# A minibinder against the E1 helicase domain of human papillomavirus type 41

A tryptophan near the start of the target chain lent its broad aromatic ring to a mostly helical site, where nonpolar side chains lay among arginines and histidines. The target was the SF3 helicase domain of replication protein E1 from human papillomavirus type 41.

Target sequence: NSWRGIVHFLRYQGQEFLPFMCKMHNFLHHRPKKSTLVLCGPSDTGKSYFANGLNKFLDGHVLSFVSNGSHFWLSPLRGARCCLIDDATLTFWRYADQNMRALLDGYEISIDAKHRNPMQTRAPPLIITTNEDIMRLDEFKYLQTRTMYVYFNKPFPLKGNGQPL

Starting binder, 70 residues: SERQRRLERLLDRVSALAEDGADDPERRERNISRIQDIWAAMSPDAQSDFIDLLEAHPEALRQLIDFFLR

Predicted structure:
Amino acid sequence: NSWRGIVHFLRYQGQEFLPFMCKMHNFLHHRPKKSTLVLCGPSDTGKSYFANGLNKFLDGHVLSFVSNGSHFWLSPLRGARCCLIDDATLTFWRYADQNMRALLDGYEISIDAKHRNPMQTRAPPLIITTNEDIMRLDEFKYLQTRTMYVYFNKPFPLKGNGQPL
Amino acid sequence: SERQRRLERLLDRVSALAEDGADDPERRERNISRIQDIWAAMSPDAQSDFIDLLEAHPEALRQLIDFFLR
């Protein structure tokens, strides 16, 4: 396995190994209020590459946020082991603050799907990537205690041919 | 050196906690918390040296990762 590579990458990004492993433990065990992992940083840091790799390894689903007031974009949560929301914008975070509190607390919620009956289920763990550091924004005080932030602030290392390592 | 011996004792304690907690969910949770406390009590320089020590002991590193991710 490539665990040494993960340790090297985390150290490169300035992340403390044991705190990260504690976040992963809480995430994988679906701990209430501690099951949402947020990778925060600029777009060139590898956060999406890392998040997509982790989500694929866990056989997770991908959500595509839609800001039209519909909750149908959440339907892939049904039956998923984890879900990825890539490139969450400030609009998403405002939606989450208003509409996803029970989900992030780990309660059973009703998840709608087009042309199917609503399903009561506990949402799976979430992986979110974002450029928005909501930990610095007072309007999101509720979300600050329901998300586990990991910061990626350094450029993603590339091979000599410009491809990701 | 005294610092190196202290770090090796901490690695032994961490490894013992990972081994003791491997099969019992409640012990696992307690021991993860204890490992986090051990880590938090280290200075940043000691934390860096401890990770260097873990990388030098791949079986201990794998055991610790497996413990956290299990």
């Amino acid at each position: 396995n490539s665990w040494r590579g993960i340790v090297h990458f985390l150290r490169y990004q300035g992340q403390e190994f044991l705190p990260f492993m504690c976040k992963m433990h809480n995430f994988l065990h679906h701990r209430p209020k501690k099951s949402t992992l947020v990778l925060c940083g600029p777009s060139d840091t590898g956060k999406s590459y890392f998040a997509n790799g982790l989500n694929k390894f866990l056989d997770g689903h991908v959500l595509s946020f839609v800001s039209n007031g519909s909750h149908f974009w959440l339907s892939p949560l049904r039956g998923a082991r984890c879900c990825l929301i890539d490139d969450a914008t400030l609009t998403f975070w405002r939606y989450a603050d208003q509409n996803m509190r029970a989900l992030l607390d780990g309660y059973e919620i009703s998840i709608d799907a087009k042309h199917r009956n609503p399903m009561q289920t506990r949402a799976p763990p979430l992986i979110i990537t974002t450029n928005e550091d909501i930990m610095r924004l007072d309007e999101f005080k509720y979300l600050q205690t329901r998300t586990m932030y990991v910061y990626f602030n350094k450029p993603f290392p590339l091979k000599g041919n410009g491809q990701p390592l | 050196s005294e610092r190196q011996r202290r770090l090796e004792r901490l690695l032994d304690r961490v490894s013992a906690l990972a081994e003791d907690g491997a099969d019992d969910p409640e012990r696992r949770e307690r021991n993860i918390s204890r490992i986090q406390d051990i880590w938090a009590a280290m200075s940043p320089d000691a934390q860096s040296d401890f990770i260097d020590l873990l990388e030098a002991h791949p079986e201990a590193l794998r055991q610790l990762i497996d413990f956290f991710l299990r």

All structures and effects on binding were computed predictions, presumably sensible estimates, and none was measured.

At the start, binder helix 2 ran along target Leu18, Pro19, Cys22 and His25. Helix 3 met target Arg11, and helix 4 covered target Trp3, Val7, Phe17 and Met21. Each trial changed only the binder and was compared with the baseline, the best design up to that point.

## Helices 2 to 4 around target Phe17

Trial 1 combined p.Ile32Asn and p.Ile51Tyr. Ile32 had touched target His25, and Ile51 target Arg11 and Phe17. Predicted affinity rose, and this design became the baseline. Asn32 lay against target Cys22, while Tyr51 kept the old partners, reached Val7 and hydrogen-bonded to the target backbone at Gln15 and Phe17. Those bonds may have helped, although neither change was tested alone.

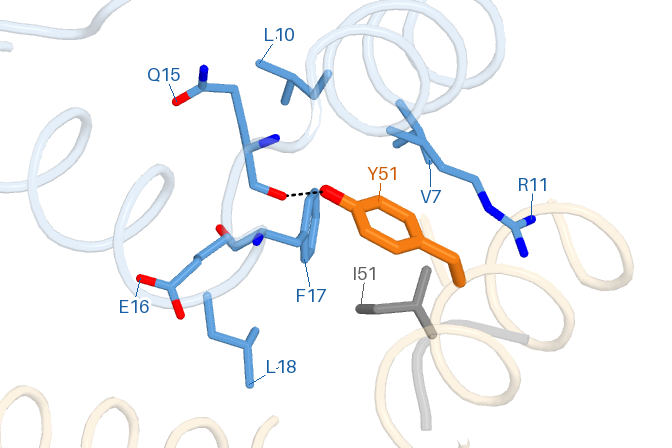
The change p.Ile51Tyr near target Val7, Arg11, Gln15 and Phe17, with the old side chain gray, the new one orange and target residues blue. Here and below, any dashes link polar atoms that lie close in one sampled model; the discussion ignores those that don't recur across predictions.

In trial 2, p.Leu54Asn replaced a leucine resting on target Phe17, and p.Leu69Phe one resting on target Trp3 and Leu28. The predicted effect was strongly negative. No reliable arrangement of the complex emerged, so a polar amide in a greasy spot and crowding by the ring remained only possible causes.

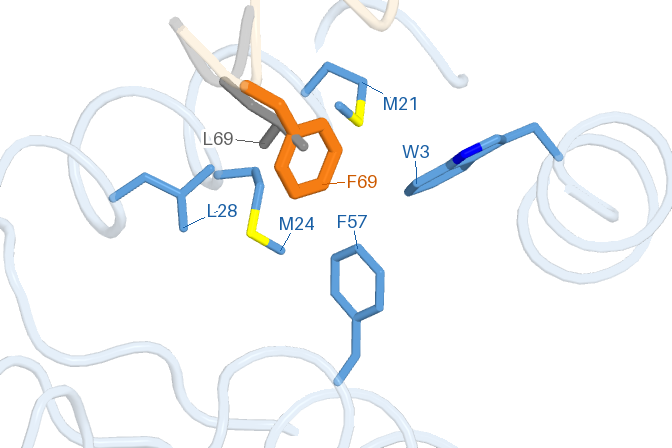
The change p.Leu69Phe near target Trp3, Met21 and Leu28.

Trial 3 made p.Trp39Phe and p.Ile65Ala. Trp39 had spanned target Glu16 to Pro19, hydrogen-bonding to Glu16, and Ile65 had touched target Trp3 and Met21. The pair came out far behind in the prediction. Phe39, lacking a side-chain donor, kept only target Leu18, while Ala65 met Trp3 and Phe17. Both side chains had shrunk, which probably left the surface less well covered.

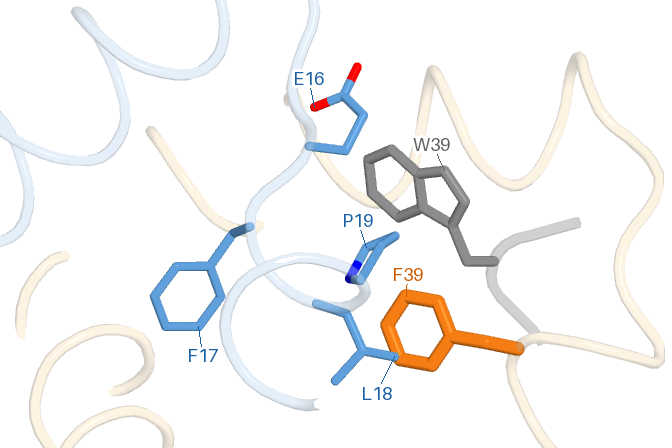
The change p.Trp39Phe beside target Glu16, Phe17, Leu18 and Pro19.

Trial 4 introduced p.Trp39Tyr, p.Glu55Leu, p.Leu61Phe and p.Arg70Gln. On the target, Trp39 had covered Glu16 to Pro19, Glu55 had formed a salt bridge with Arg11, Leu61 had touched Trp3, Arg4 and Val7, and the Arg70 backbone had bonded to His29. Predicted affinity fell sharply. Tyr39 lost target Phe17, Phe61 gained it, Leu55 met Arg4 and Val7, and Gln70 only grazed His29. Binder Val14 and Ile35 also left target Leu18, so a shifted fit may have contributed.

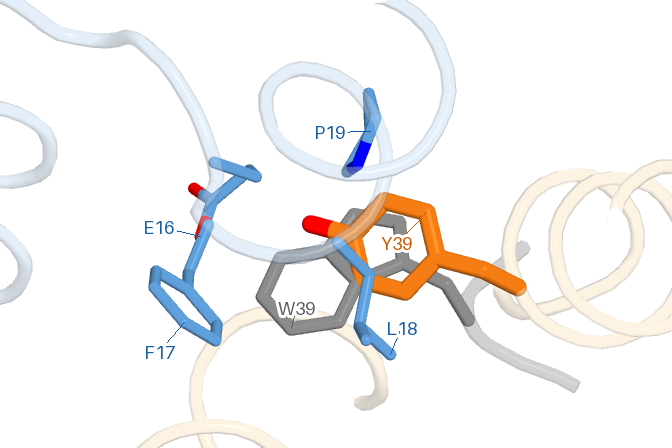
The change p.Trp39Tyr with target Glu16 through Pro19.

Trial 5 repeated p.Glu55Leu and p.Leu61Phe alongside p.Gln36Met and p.Tyr51Ile. Gln36 had touched target Pro19 and Cys22, and Tyr51 had bonded to the target backbone. The set came out slightly ahead in the prediction and was carried forward. Met36 kept the same partners, Ile51 touched target Arg11, Leu55 lay on Arg4 and Val7, and Phe61 added Phe17. Broader nonpolar contact plausibly offset the lost tyrosine bonds and salt bridge.

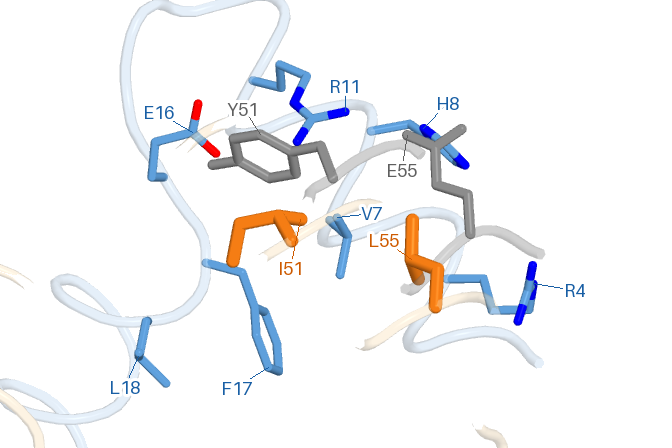
The changes p.Tyr51Ile and p.Glu55Leu near target Arg4, Val7, Arg11 and Phe17.

## The flanks at target Val7 and His25

Trial 6 comprised p.Asp23Asn, p.Asn32Ile, p.Leu55Glu and p.Arg70Gln. Asp23 had no lasting partner; Asn32 had hydrogen-bonded to target Cys22 and Asn26, Leu55 had covered target Arg4 and Val7, and Arg70 had bonded to target His29. The set was predicted to destabilize the complex. Ile32 touched only target His25, and Gln70 kept the backbone bond. Glu55 gained target His8 and the Arg11 salt bridge, which perhaps did not repay the lost packing.

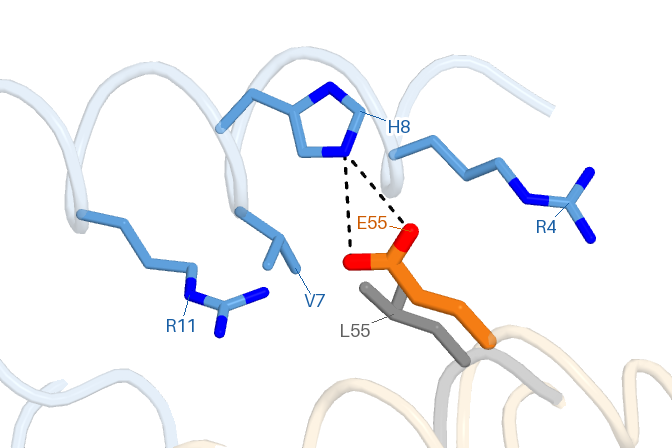
The change p.Leu55Glu among target Arg4, Val7, His8 and Arg11.

In trial 7, p.Leu55Glu accompanied p.Arg28Thr, p.Glu29Tyr and p.Asn32Lys. Arg28 had contacted target His25 and His29, Glu29 had paired with target Arg31, and Asn32 had met target Cys22, His25 and Asn26. The combination was predicted to be severely damaging. The binder could not be placed with confidence, possibly because much of this polar network had been replaced at once.

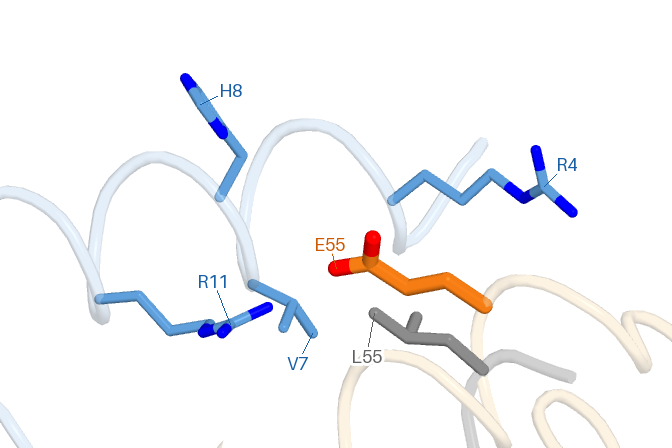
Target Arg4, Val7, His8 and Arg11 around the binder change p.Leu55Glu.

Trial 8 paired p.Glu29Pro, at the salt bridge to target Arg31, with p.Leu55Glu, over target Arg4 and Val7. Predicted affinity fell. Pro29 still touched Arg31 but could not pair with its charge, and Glu55 touched Val7 without forming a salt bridge. Proline may have strained helix 2, or an unpaired carboxylate may have suited the valine poorly.

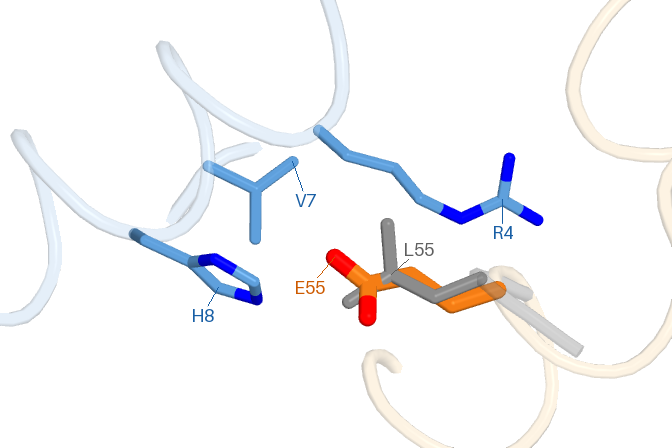
The change p.Leu55Glu beside target Arg4, Val7 and His8.

## The patches at target Pro19 and Trp3

Trial 9 tested p.Trp39Tyr and p.Arg70Gln. Trp39 had rested on target Glu16, Leu18 and Pro19, and Arg70 had made its backbone bond to target His29. The design came out behind in the prediction. Both new residues kept those contacts, leaving no local explanation, although binder Asn32 lost its hydrogen bonds and binder Ile35 left target Leu18.

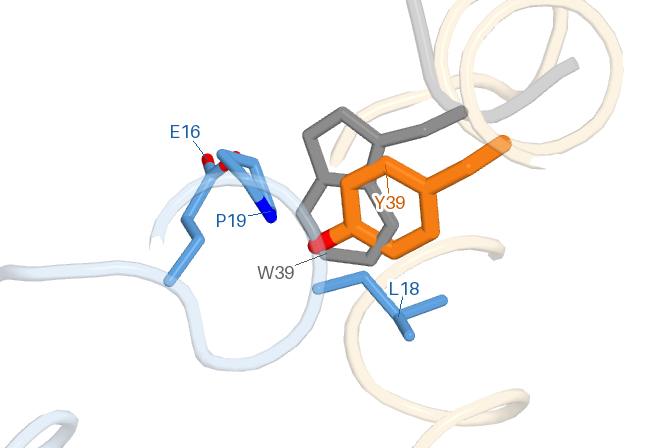
The change p.Trp39Tyr against target Glu16, Leu18 and Pro19.

Trial 10 placed p.Phe61Tyr and p.Ile65Phe in helix 4. Both original residues had touched target Trp3, with Phe61 also reaching Arg4, Val7 and Phe17. Modelled affinity dropped steeply. There was no trustworthy structure to inspect, but an added hydroxyl and a second ring could have overfilled the space beside Trp3.

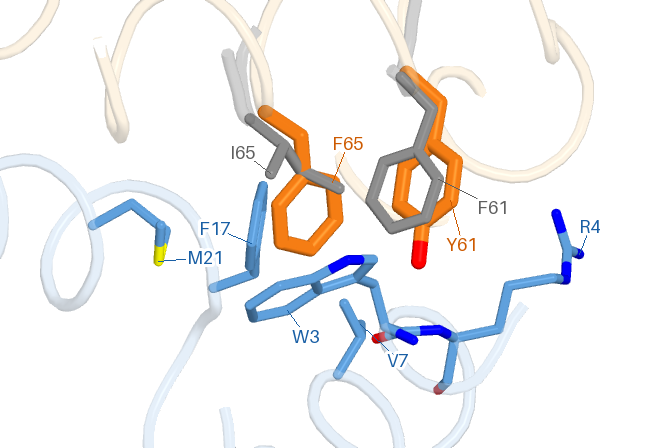
The changes p.Phe61Tyr and p.Ile65Phe near target Trp3, Val7, Phe17 and Met21.

Trial 11 brought together p.Ile35Gln, p.Met36Tyr, p.Leu55Phe and p.Ile65Trp. The old residues had touched, in order, target Leu18; Pro19 and Cys22; Arg4 and Val7; and Trp3. These changes were predicted to destabilize the complex greatly. The binder's position became uncertain. Added bulk on three helices was a plausible cause, though no single change could be blamed.

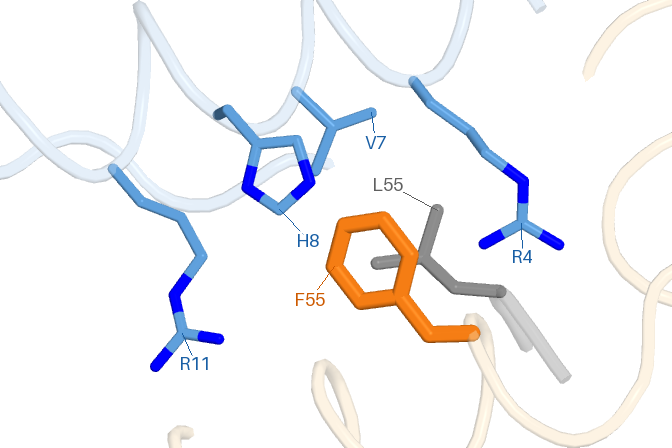
The change p.Leu55Phe near target Arg4, Val7, His8 and Arg11.

In trial 12, p.Asp12Glu altered a residue without steady target contact, and p.Trp39Tyr the ring over target Glu16, Leu18 and Pro19. The pair was predicted to be tolerated, and the baseline stood. Glu12 found no partner, while Tyr39 kept Leu18 and Pro19, suggesting that the smaller ring could cover enough of this patch.

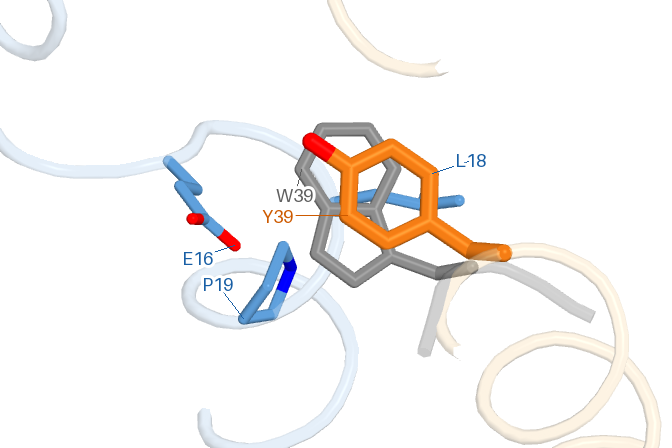
Target Glu16, Leu18 and Pro19 beside the binder change p.Trp39Tyr.

Trial 13 joined p.Trp39Tyr to p.Met36Ile, p.Phe61Gln and p.Leu64Thr. Met36 had lain on target Pro19 and Cys22, Phe61 on the cluster around target Trp3, and Leu64 had just brushed target Leu18. The predicted effect was heavily negative. No dependable binding geometry remained. Since Tyr39 had been tolerated in trial 12, suspicion fell on the others, particularly the exchange of a well-packed ring for polar glutamine.

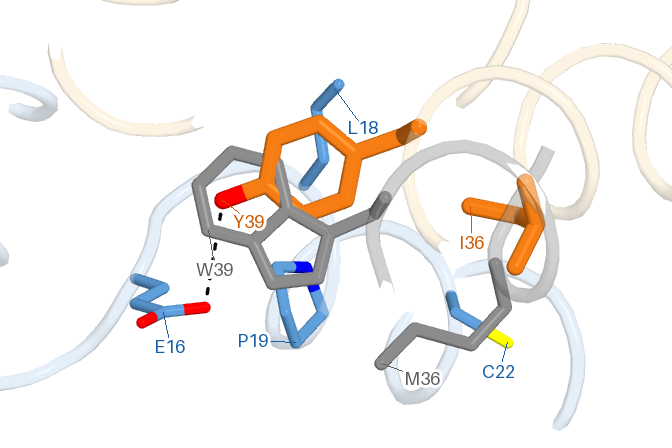
The changes p.Trp39Tyr and p.Met36Ile with target Glu16, Leu18, Pro19 and Cys22.

Trial 14 made p.Asn32Ile, p.Ser33Ala, p.Trp39Tyr and p.Ala40Gln. Asn32 had contacted target Cys22, His25 and Asn26, and Trp39 target Glu16, Leu18 and Pro19; the other two had no regular partners. The set was predicted to be slightly advantageous and became the baseline. Ile32 rested on His25, Tyr39 hydrogen-bonded to Glu16 while covering Leu18 and Pro19, and binder Met36 reached Leu18. Ala33 and Gln40 made no steady contact. Replacing asparagine and serine, both weak helix formers, may also have steadied helix 2.

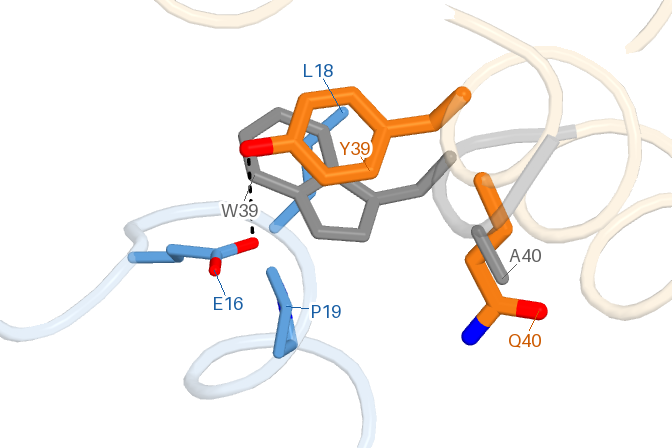
The changes p.Trp39Tyr and p.Ala40Gln near target Glu16, Leu18 and Pro19.

## The rim at target Glu16

Trial 15 carried p.Glu19Ala, p.Asp23Asn, p.Gln47Lys and p.Leu55Met. The first two positions had no stable contacts, Gln47 had grazed target Glu16, and Leu55 had covered target Arg4 and Val7. Predicted affinity hardly moved, and nothing was kept. Lys47 formed a salt bridge with Glu16, while binder Ser48 lost a hydrogen bond to target Arg11. Met55 reproduced the leucine's contacts, as might be expected of a similarly nonpolar chain.

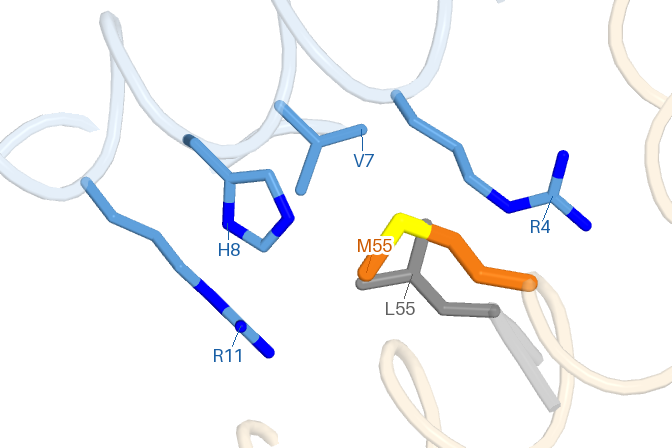
The change p.Leu55Met among target Arg4, Val7, His8 and Arg11.

Trial 16 took p.Gln47Lys, at the glancing contact with target Glu16, together with p.Arg70Gln, at the bond to target His29. The predicted effect was neutral, leaving the baseline in place. Lys47 again made its salt bridge, perhaps too exposed to water to add much. Gln70 kept the His29 bond, which ran through the backbone and so did not need arginine.

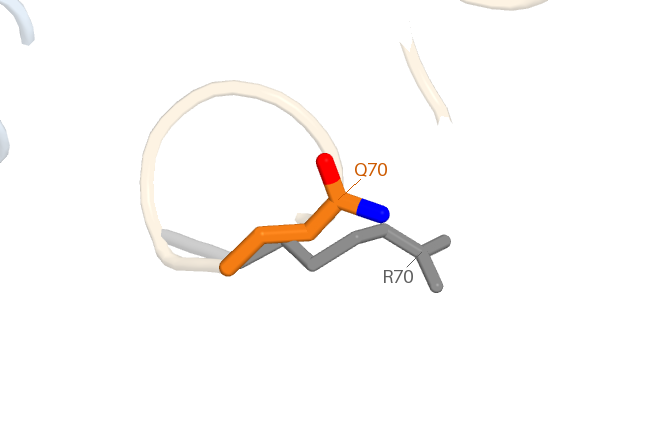
The change p.Arg70Gln, with no target residue near enough to be drawn.

## The surface from target Trp3 to His25

Trial 17 combined p.Met36Ile and p.Phe61Trp. Met36 had touched target Leu18, Pro19 and Cys22, and Phe61 target Trp3, Arg4, Val7 and Phe17. The pair was predicted to be damaging. Ile36 lost Pro19, Trp61 lost Arg4, and binder Leu55 and Leu69 came away from target Val7 and Leu28. The shorter, branched isoleucine may have lacked reach, or the larger indole may have displaced its neighbours.

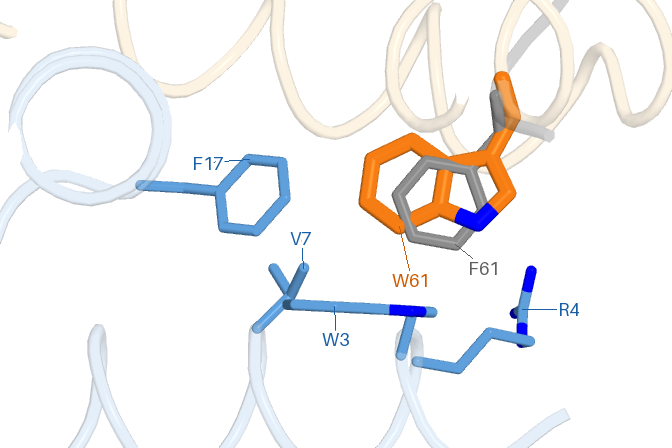
The change p.Phe61Trp against target Trp3, Arg4, Val7 and Phe17.

In trial 18, p.Glu29Asn changed the partner of target His25 and Arg31, and p.Met36Tyr that of target Leu18, Pro19 and Cys22. The design came out about level in the prediction and was not adopted. Asn29 kept only the hydrogen bond to His25, and Tyr36 covered Pro19 and Cys22. The Arg31 salt bridge therefore seemed dispensable here, and position 36 able to hold a ring.

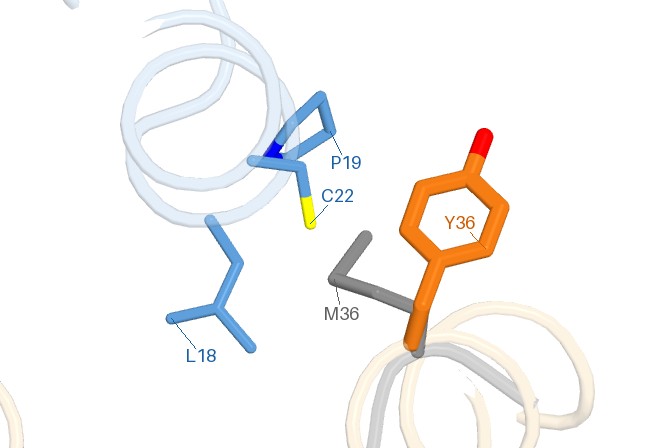
The change p.Met36Tyr beside target Leu18, Pro19 and Cys22.

Trial 19 introduced p.Arg13Glu, p.Asp49Ala, p.Leu55Gln and p.Leu64Thr. Arg13 and Asp49 had no persistent partners, Leu55 had covered target Arg4 and Val7, and Leu64 had skimmed target Leu18. Predicted affinity was essentially unchanged, so the baseline remained. Thr64 still skimmed Leu18, and Gln55 kept Val7 and the backbone bond to Arg4. This hinted that any penalty for glutamate at position 55 came more from charge than from polarity.

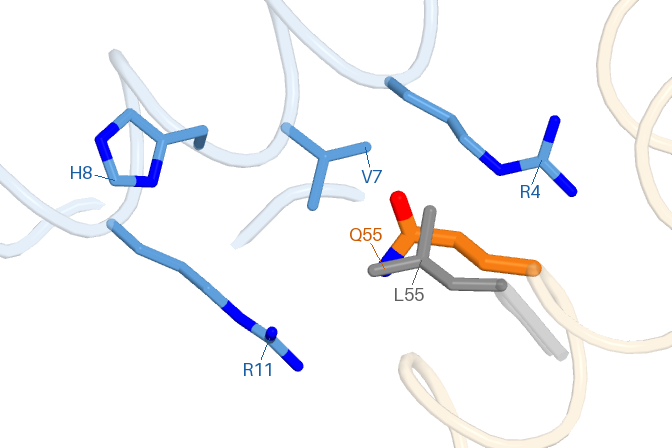
The change p.Leu55Gln near target Arg4, Val7, His8 and Arg11.

## The interface as a whole

The best design came from trial 14 and stood far ahead of the start in the prediction. It carried p.Ser33Ala, p.Gln36Met, p.Trp39Tyr, p.Ala40Gln, p.Glu55Leu and p.Leu61Phe; both changes from trial 1 had been reversed.

Final sequence: SERQRRLERLLDRVSALAEDGADDPERRERNIARIMDIYQAMSPDAQSDFIDLLLAHPEAFRQLIDFFLR

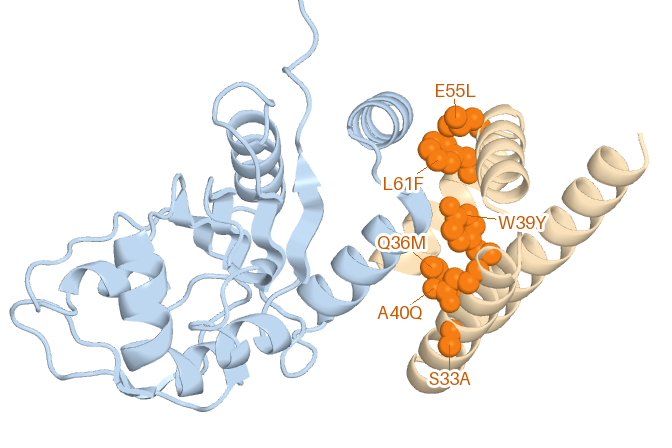
The whole final complex, with the target pale blue, the binder pale orange and side chains that differ from the start as orange spheres.

Because changes always came in groups, preferences at single positions remained inferences. The predictions favored a nonpolar face on binder helix 4, with Phe61 and Ile65 against target Trp3 and Phe17, and Phe68 and Leu69 over target Met21. On helix 3 they favored an uncharged, nonaromatic residue such as leucine at position 55, over target Val7. Binder Ser48 and Asp52 bonded to target Arg11 but, like Phe68, were never varied.

On helix 2, the predictions favored tyrosine or tryptophan at position 39, rings able to cover target Leu18 and Pro19 and donate a hydrogen bond to Glu16. Methionine or tyrosine fitted at 36, and Ile32 with a polar residue at 29 suited target His25. An extra salt bridge from position 47 brought no predicted gain. The designs that the predictions disfavored included all those that resized Ile65, put a polar or larger residue in place of Phe61, or returned glutamate to position 55.